# Side-chain swaps in a minibinder against a Jeotgalibacillus amino acid transporter

The target is an amino acid transporter from Jeotgalibacillus.

Target sequence: MNMDFKQCHEIRKLMTDFPAYWFMAGGWAIDLAIGRKTRDHHDIEIGVLRGNQQAVFSFFTDWSFRKVVRGEFHSWQGEQLALPVHELHGGYQGLNLEVLLNEHDQKDWIFRRDQLIRRPLEKSILHFGGIPCLAPEIVLLYKASKPRAKDEEDFENILPFLQTDQASWLNDALKIHKPDHHWINELKCFT

Starting binder sequence: SKEKDKEILALVQKDLAQTIKNEPKLEKKLKKFPGKKREKTKKFYKQKIKNQKELIEEFKELIK

Here is the predicted structure of the unmutated complex.
């Protein structure tokens, strides 16, 4: 097994019998799309669709879960979560897992900060190396809000790997979400 | 489990086919980058293909 993505494949094995859509998110999703680990990643981020949150609670029976409410951790006992709560942290025997509740309807992934920004689910959950991943253009949309140095690196590394419709989608999404964002000019050359 | 492994095998085979199909498009895009980044990206792409092929063989073994 490729050592770069050993941790990602451990998560794939963990999630084998998960009864709903799930996907790698964050910086790991970017590196999986590139096909190589480009930097160290501290945390494992996965996403699920908000409508499937009960599957998370039921599947991870031995895990201790916390929800994030206004920047603070609170115990999650399986109560139904609605926006603005979207971030869960699970722990089990030293393994930590961040679970992000993604907004959606029957057809589309929907950006939690602006429902005008959406993408068909079939284009939002891709597979790289047999691992379901949030599409890199969606990951970058999240990173575009106050990007750190590692987020800028992720953008520059993935840019030549984006297909035209991925680059066009991100460009259009940024024009709505952050119309003065510096990535827009760089994306123009790849649309 | 074997049924799930067969699904994963099919996904990696599709991913490999798409990776190979996209290689000429990548070559064109890479002309827009400095030579060092261009060569690094080419190396990543070749490694991606190698990893996909290795993963395919692993899953073929699992479903035997």

All structures and binding outcomes here are computed predictions, not laboratory measurements.

## Tyrosine in place of Leu55

If tyrosine is introduced in place of Leu55, in the binder's second helix, the predicted verdict for binding is severe impairment. Leucine rests against the target's His9 and Gly129, whereas the variant cannot be placed reliably on the target. The ring may be too bulky here, and the starting design remains the parent sequence.

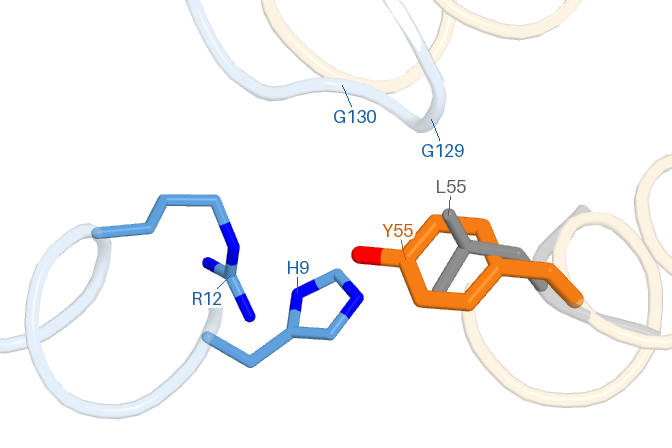
Tyrosine (orange) in place of Leu55 (gray), with target His9, Arg12, Gly129 and Gly130 in blue. Only one of the repeated predictions is pictured each time, with dashes for its possible hydrogen bonds; the text follows the consensus of the predictions, so the two can differ.

## Arginine in place of Lys37

With arginine in place of Lys37, in the second helix, the binder is now predicted to bind much more readily. Lysine forms a salt bridge with target Glu156 and a hydrogen bond to its backbone. Arginine keeps both, lies against Glu156 and also pairs with target Glu186, probably because its broad guanidinium group can span neighboring carboxylates. Binder Leu26 and Phe44 gain contact with target Phe161 too. This variant becomes the parent sequence.

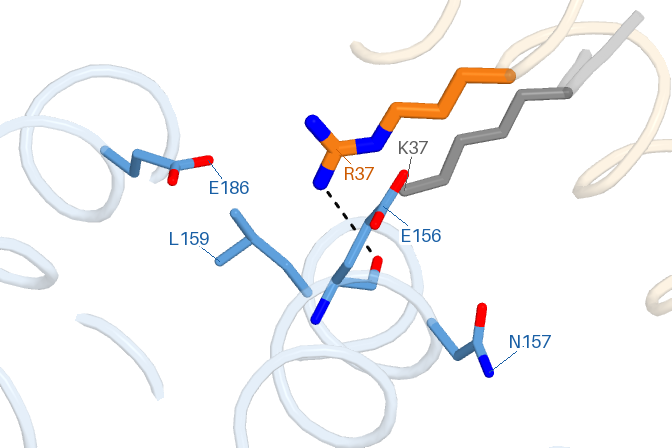
Arginine in place of Lys37, with target Glu156, Asn157, Leu159 and Glu186.

## Arginine in place of Lys48

The variant with arginine in place of Lys48 is expected to leave the binder about as able to bind. Either side chain reaches from the second helix to hydrogen-bond with the backbone of target Ala33 and touch Gly35, so arginine seems to add little. Lysine stays.

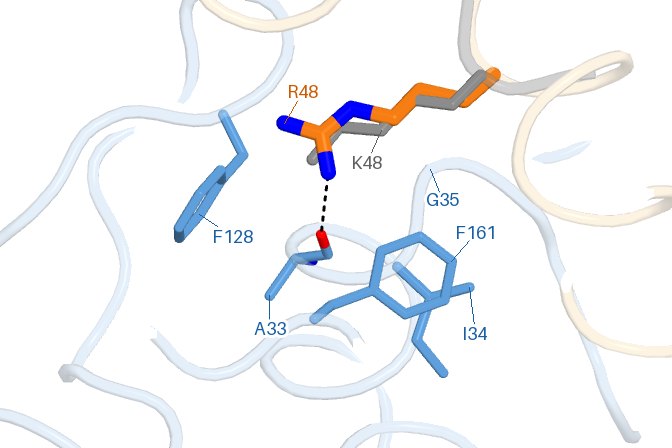
Arginine in place of Lys48, with target Ala33, Ile34 and Gly35.

## Valine in place of Phe44

Assuming the binder acquires valine in place of Phe44, the modelled complex will be less stable. This second-helix ring spreads across target Ile34, Arg36, Thr38, Asn157 and Phe161. Valine reaches only Arg36, apparently too small to cover the patch, and the salt bridge from binder Arg37 to target Glu186 also disappears. The swap is dropped.

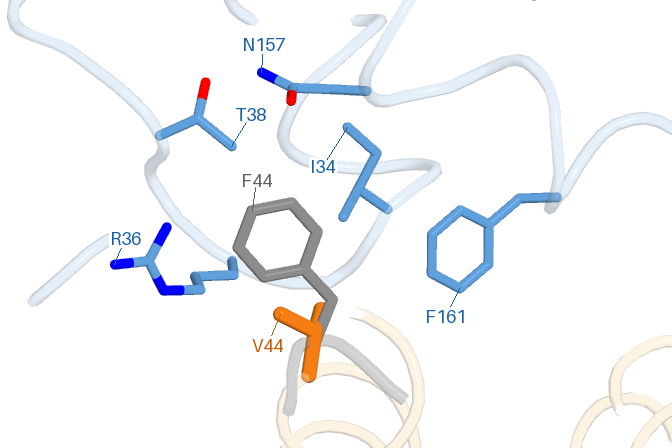
Valine in place of Phe44, with target Ile34, Arg36, Thr38, Asn157 and Phe161.

## Serine in place of Thr41

When serine is introduced in place of Thr41, in the second helix, the predicted complex is essentially no different. Threonine touches target Pro160 and Phe161, while serine keeps only Phe161. Binder Leu30 now meets Pro160, which may compensate for the missing methyl group. The parent sequence keeps threonine.

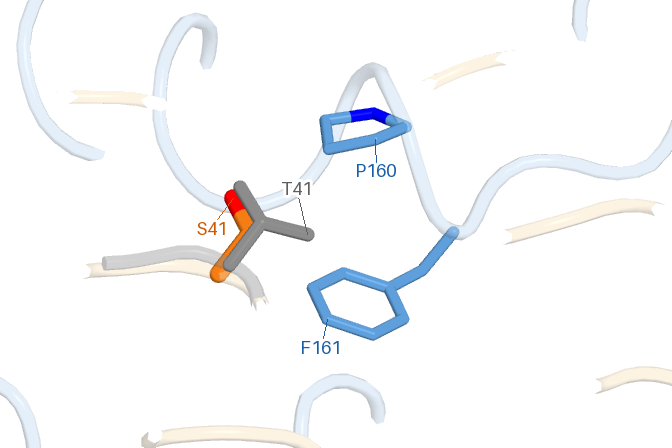
Serine in place of Thr41, with target Pro160 and Phe161.

## Methionine in place of Ile8

If methionine goes in place of Ile8, in the first helix, the computed result is a large impairment. Methionine retains isoleucine's contact with target Arg12 and adds Gly130, but binder Arg37 loses its packing and backbone hydrogen bond with target Glu156. The binder may shift, though the local contacts do not explain so large a drop. Isoleucine stays.

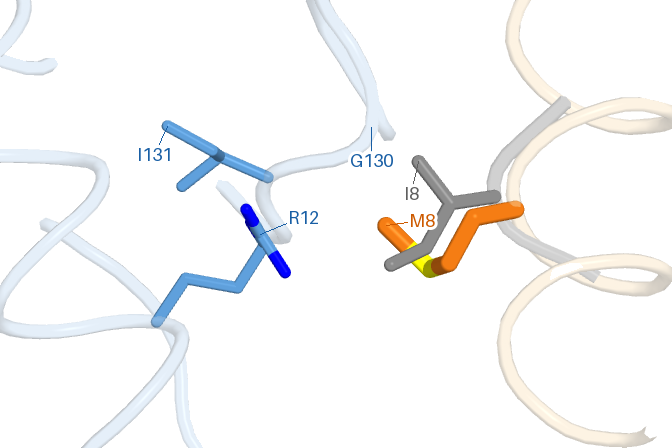
Methionine in place of Ile8, with target Arg12, Gly130 and Ile131.

## Serine in place of Leu11

Given serine in place of Leu11, the binder is now expected to bind far less readily. This first-helix leucine sits against target His127, whereas serine only grazes His127 and Gly130. Lost nonpolar packing is the likely cost, and the swap is discarded.

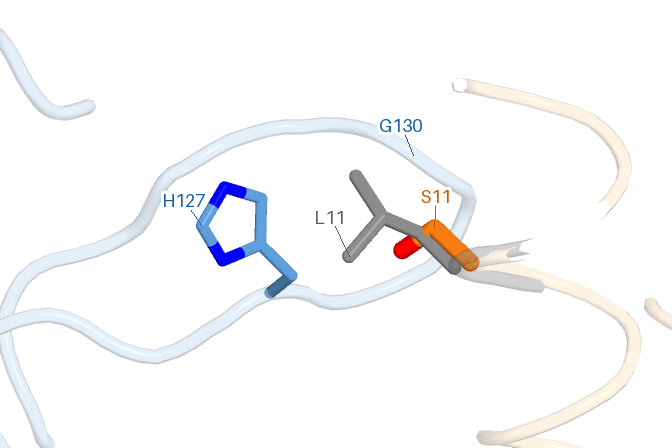
Serine in place of Leu11, with target His127 and Gly130.

## Tryptophan in place of both Ile8 and Asp15

The variant with tryptophan in place of both Ile8 and Asp15 is predicted to be far less able to bind. In the parent sequence's first helix, Ile8 meets target Arg12, while Asp15 touches target Phe128 and hydrogen-bonds to the Gly129 backbone. No dependable binding arrangement emerges for the variant. Crowding is plausible, but neither swap can be blamed alone, and neither is kept.

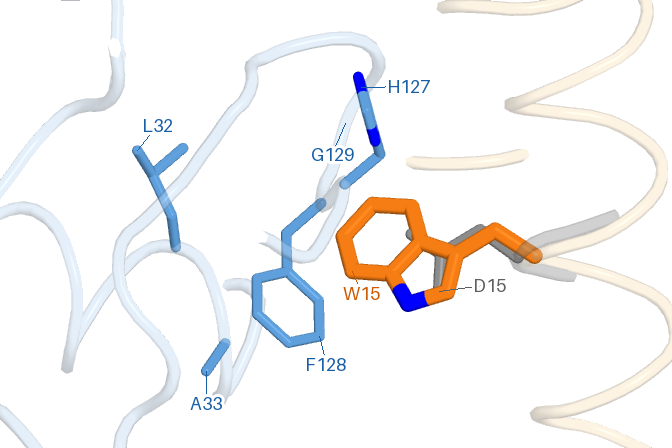
Tryptophan in place of Asp15, with target His127, Phe128 and Gly129.

## Leucine in place of Phe33, alanine in place of Glu54

Assuming the binder takes leucine in place of Phe33 and alanine in place of Glu54, the modelled complex will be more stable. In the binder's loop, Phe33 touches target Pro160 and Phe190, and leucine keeps only Pro160. Position 54, in the second helix, has no lasting target contact either way, though binder Gln47 newly meets target Arg36. These contacts do not clearly explain the gain or assign it to either swap. Both join the parent sequence.

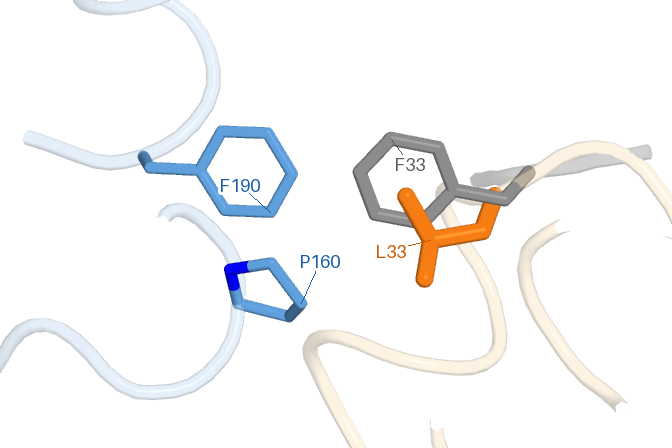
Leucine in place of Phe33, with target Pro160 and Phe190.

## Aspartate in place of Gln47

When aspartate is introduced in place of Gln47, the predicted complex is tighter. This second-helix glutamine already leans on target Arg36, and aspartate keeps that contact while adding a salt bridge. Charge pairing probably drives the gain, which comes even though binder Arg37 loses its hydrogen bond to the target's Glu156 backbone. The swap is carried forward.

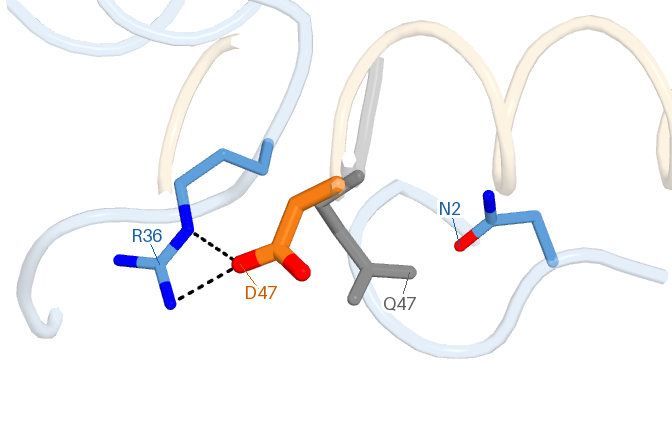
Aspartate in place of Gln47, with target Asn2 and Arg36.

## Arginine in place of Glu58

If arginine is put in place of Glu58, late in the second helix, the predicted verdict is no real change. Glutamate touches target Met1 and hydrogen-bonds to the backbone of Met1 and Asn2. Arginine gives that up and brings its positive charge near target Lys13, suggesting that these contacts at the target's terminus matter little. Glutamate stays.

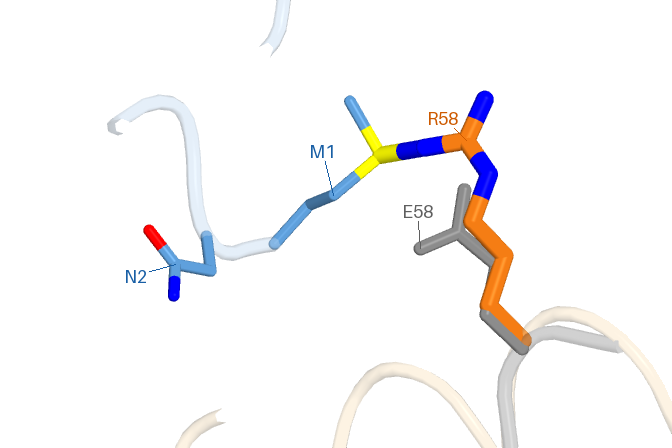
Arginine in place of Glu58, with target Met1 and Asn2.

## Alanine in place of Lys48

With alanine in place of Lys48, the binder is computed to bind much as before. Alanine still touches target Gly35 but loses Ile34 and the hydrogen bond to Ala33. Elsewhere, binder Asn51 gains a hydrogen bond to target Asp4, while binder Tyr45 leaves target Phe161. As with the arginine variant, lysine looks replaceable, though the parent sequence retains it.

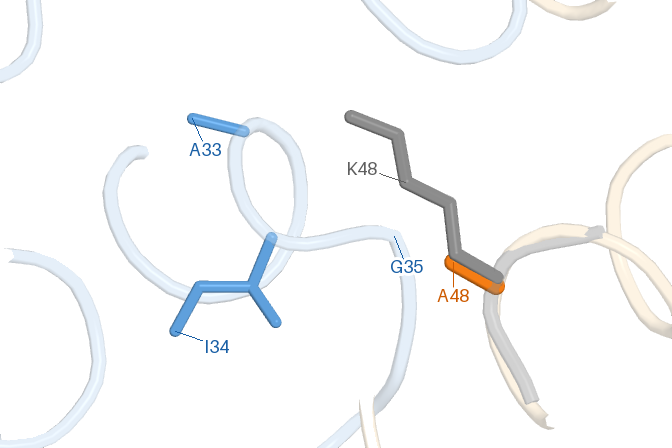
Alanine in place of Lys48, with target Ala33, Ile34 and Gly35.

## Valine in place of Lys25, arginine in place of Glu58

The variant with valine in place of Lys25 and arginine in place of Glu58 is expected to bind about equally well. Lys25, in the first helix, only brushes target Gln163, and valine makes no persistent contact. Arg58 again trades target Met1 and Asn2 for a spot near Lys13, while binder Arg37 regains its backbone hydrogen bond with target Glu156. Neither swap is adopted.

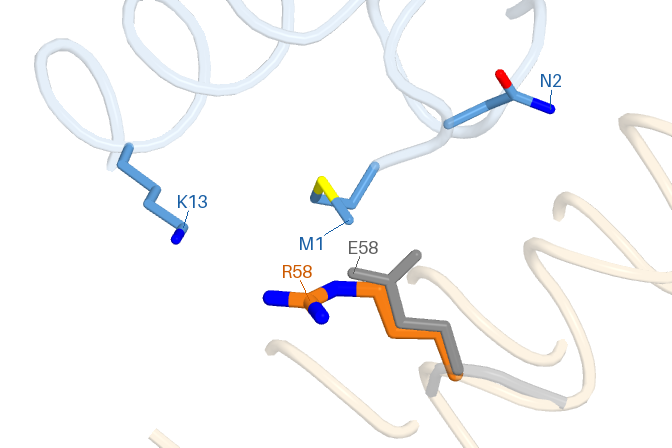
Arginine in place of Glu58, with target Met1, Asn2 and Lys13.

## Threonine in place of Leu55

Assuming the binder acquires threonine in place of Leu55, the modelled complex will be about as stable as before. Threonine gives up target His9 and Gly129 and just skims Asn2. Meanwhile, binder Asn51 hydrogen-bonds to target Asp4, and binder Phe59 meets target Arg12. Set beside the tyrosine variant, this suggests the site accepts shrinking more easily than enlargement. Leucine stays.

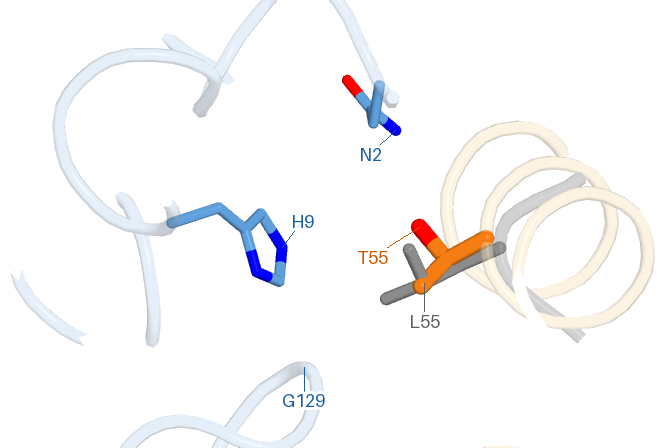
Threonine in place of Leu55, with target Asn2, His9 and Gly129.

## Tyrosine in place of Phe44

When tyrosine is introduced in place of Phe44, predicted binding is scarcely different. Tyrosine covers the same target residues, and its hydroxyl adds no new contact. Together with the valine result, this points to the broad ring as the useful feature. The parent sequence keeps phenylalanine.

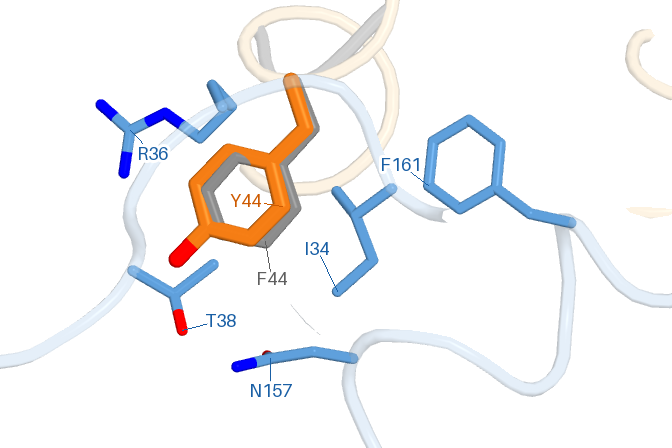
Tyrosine in place of Phe44, with target Ile34, Arg36, Thr38, Asn157 and Phe161.

## Phenylalanine in place of Glu58, tyrosine in place of Phe59

If the second helix receives phenylalanine in place of Glu58 and tyrosine in place of Phe59, the computed verdict is no appreciable change. Phe58 still touches target Met1 but lacks glutamate's hydrogen bonds. Tyr59 hydrogen-bonds to target Arg12, which Phe59 hardly reaches. The effects may cancel or both be small, and neither swap is kept.

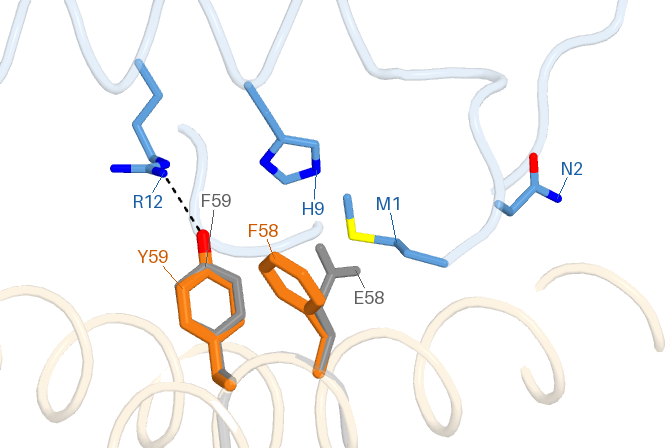
Phenylalanine in place of Glu58 and tyrosine in place of Phe59, with target Met1, Asn2, His9 and Arg12.

## What this target wants from a binder

The best design carries leucine in place of Phe33, arginine in place of Lys37, aspartate in place of Gln47 and alanine in place of Glu54. It has a confidently modelled interface and is predicted to bind far better than the start.

Final binder sequence: SKEKDKEILALVQKDLAQTIKNEPKLEKKLKKLPGKRREKTKKFYKDKIKNQKALIEEFKELIK

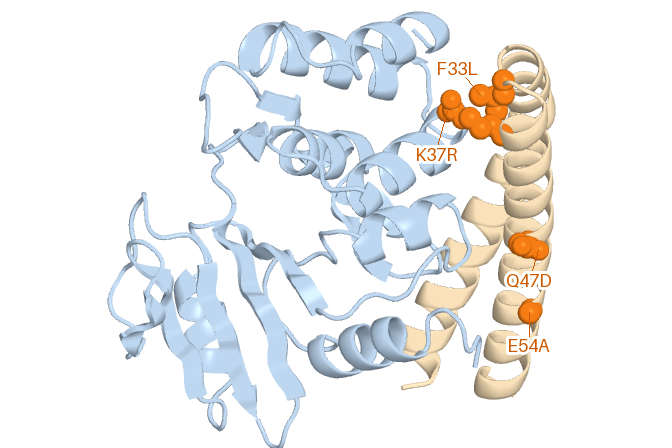
The final complex, with the target pale blue, the binder pale orange and side chains that differ from the start as orange spheres.

The predictions favor matched charges around a nonpolar center: arginine at binder position 37 beside target Glu156 and Glu186, aspartate at 47 against target Arg36, and an aromatic ring at 44 spanning target Ile34 and Phe161. In the first helix, they favor keeping isoleucine at 8 and leucine at 11, against target Arg12 and His127 respectively. Binder Leu33 and Ala54 are supported only as a pair.

Binder positions 25, 41, 48, 58 and 59 tolerate the swaps tried without predicted benefit. The predictions argue against small side chains at 11 or 44, methionine at 8, tryptophans at 8 and 15 together, and a ring as bulky as tyrosine at 55.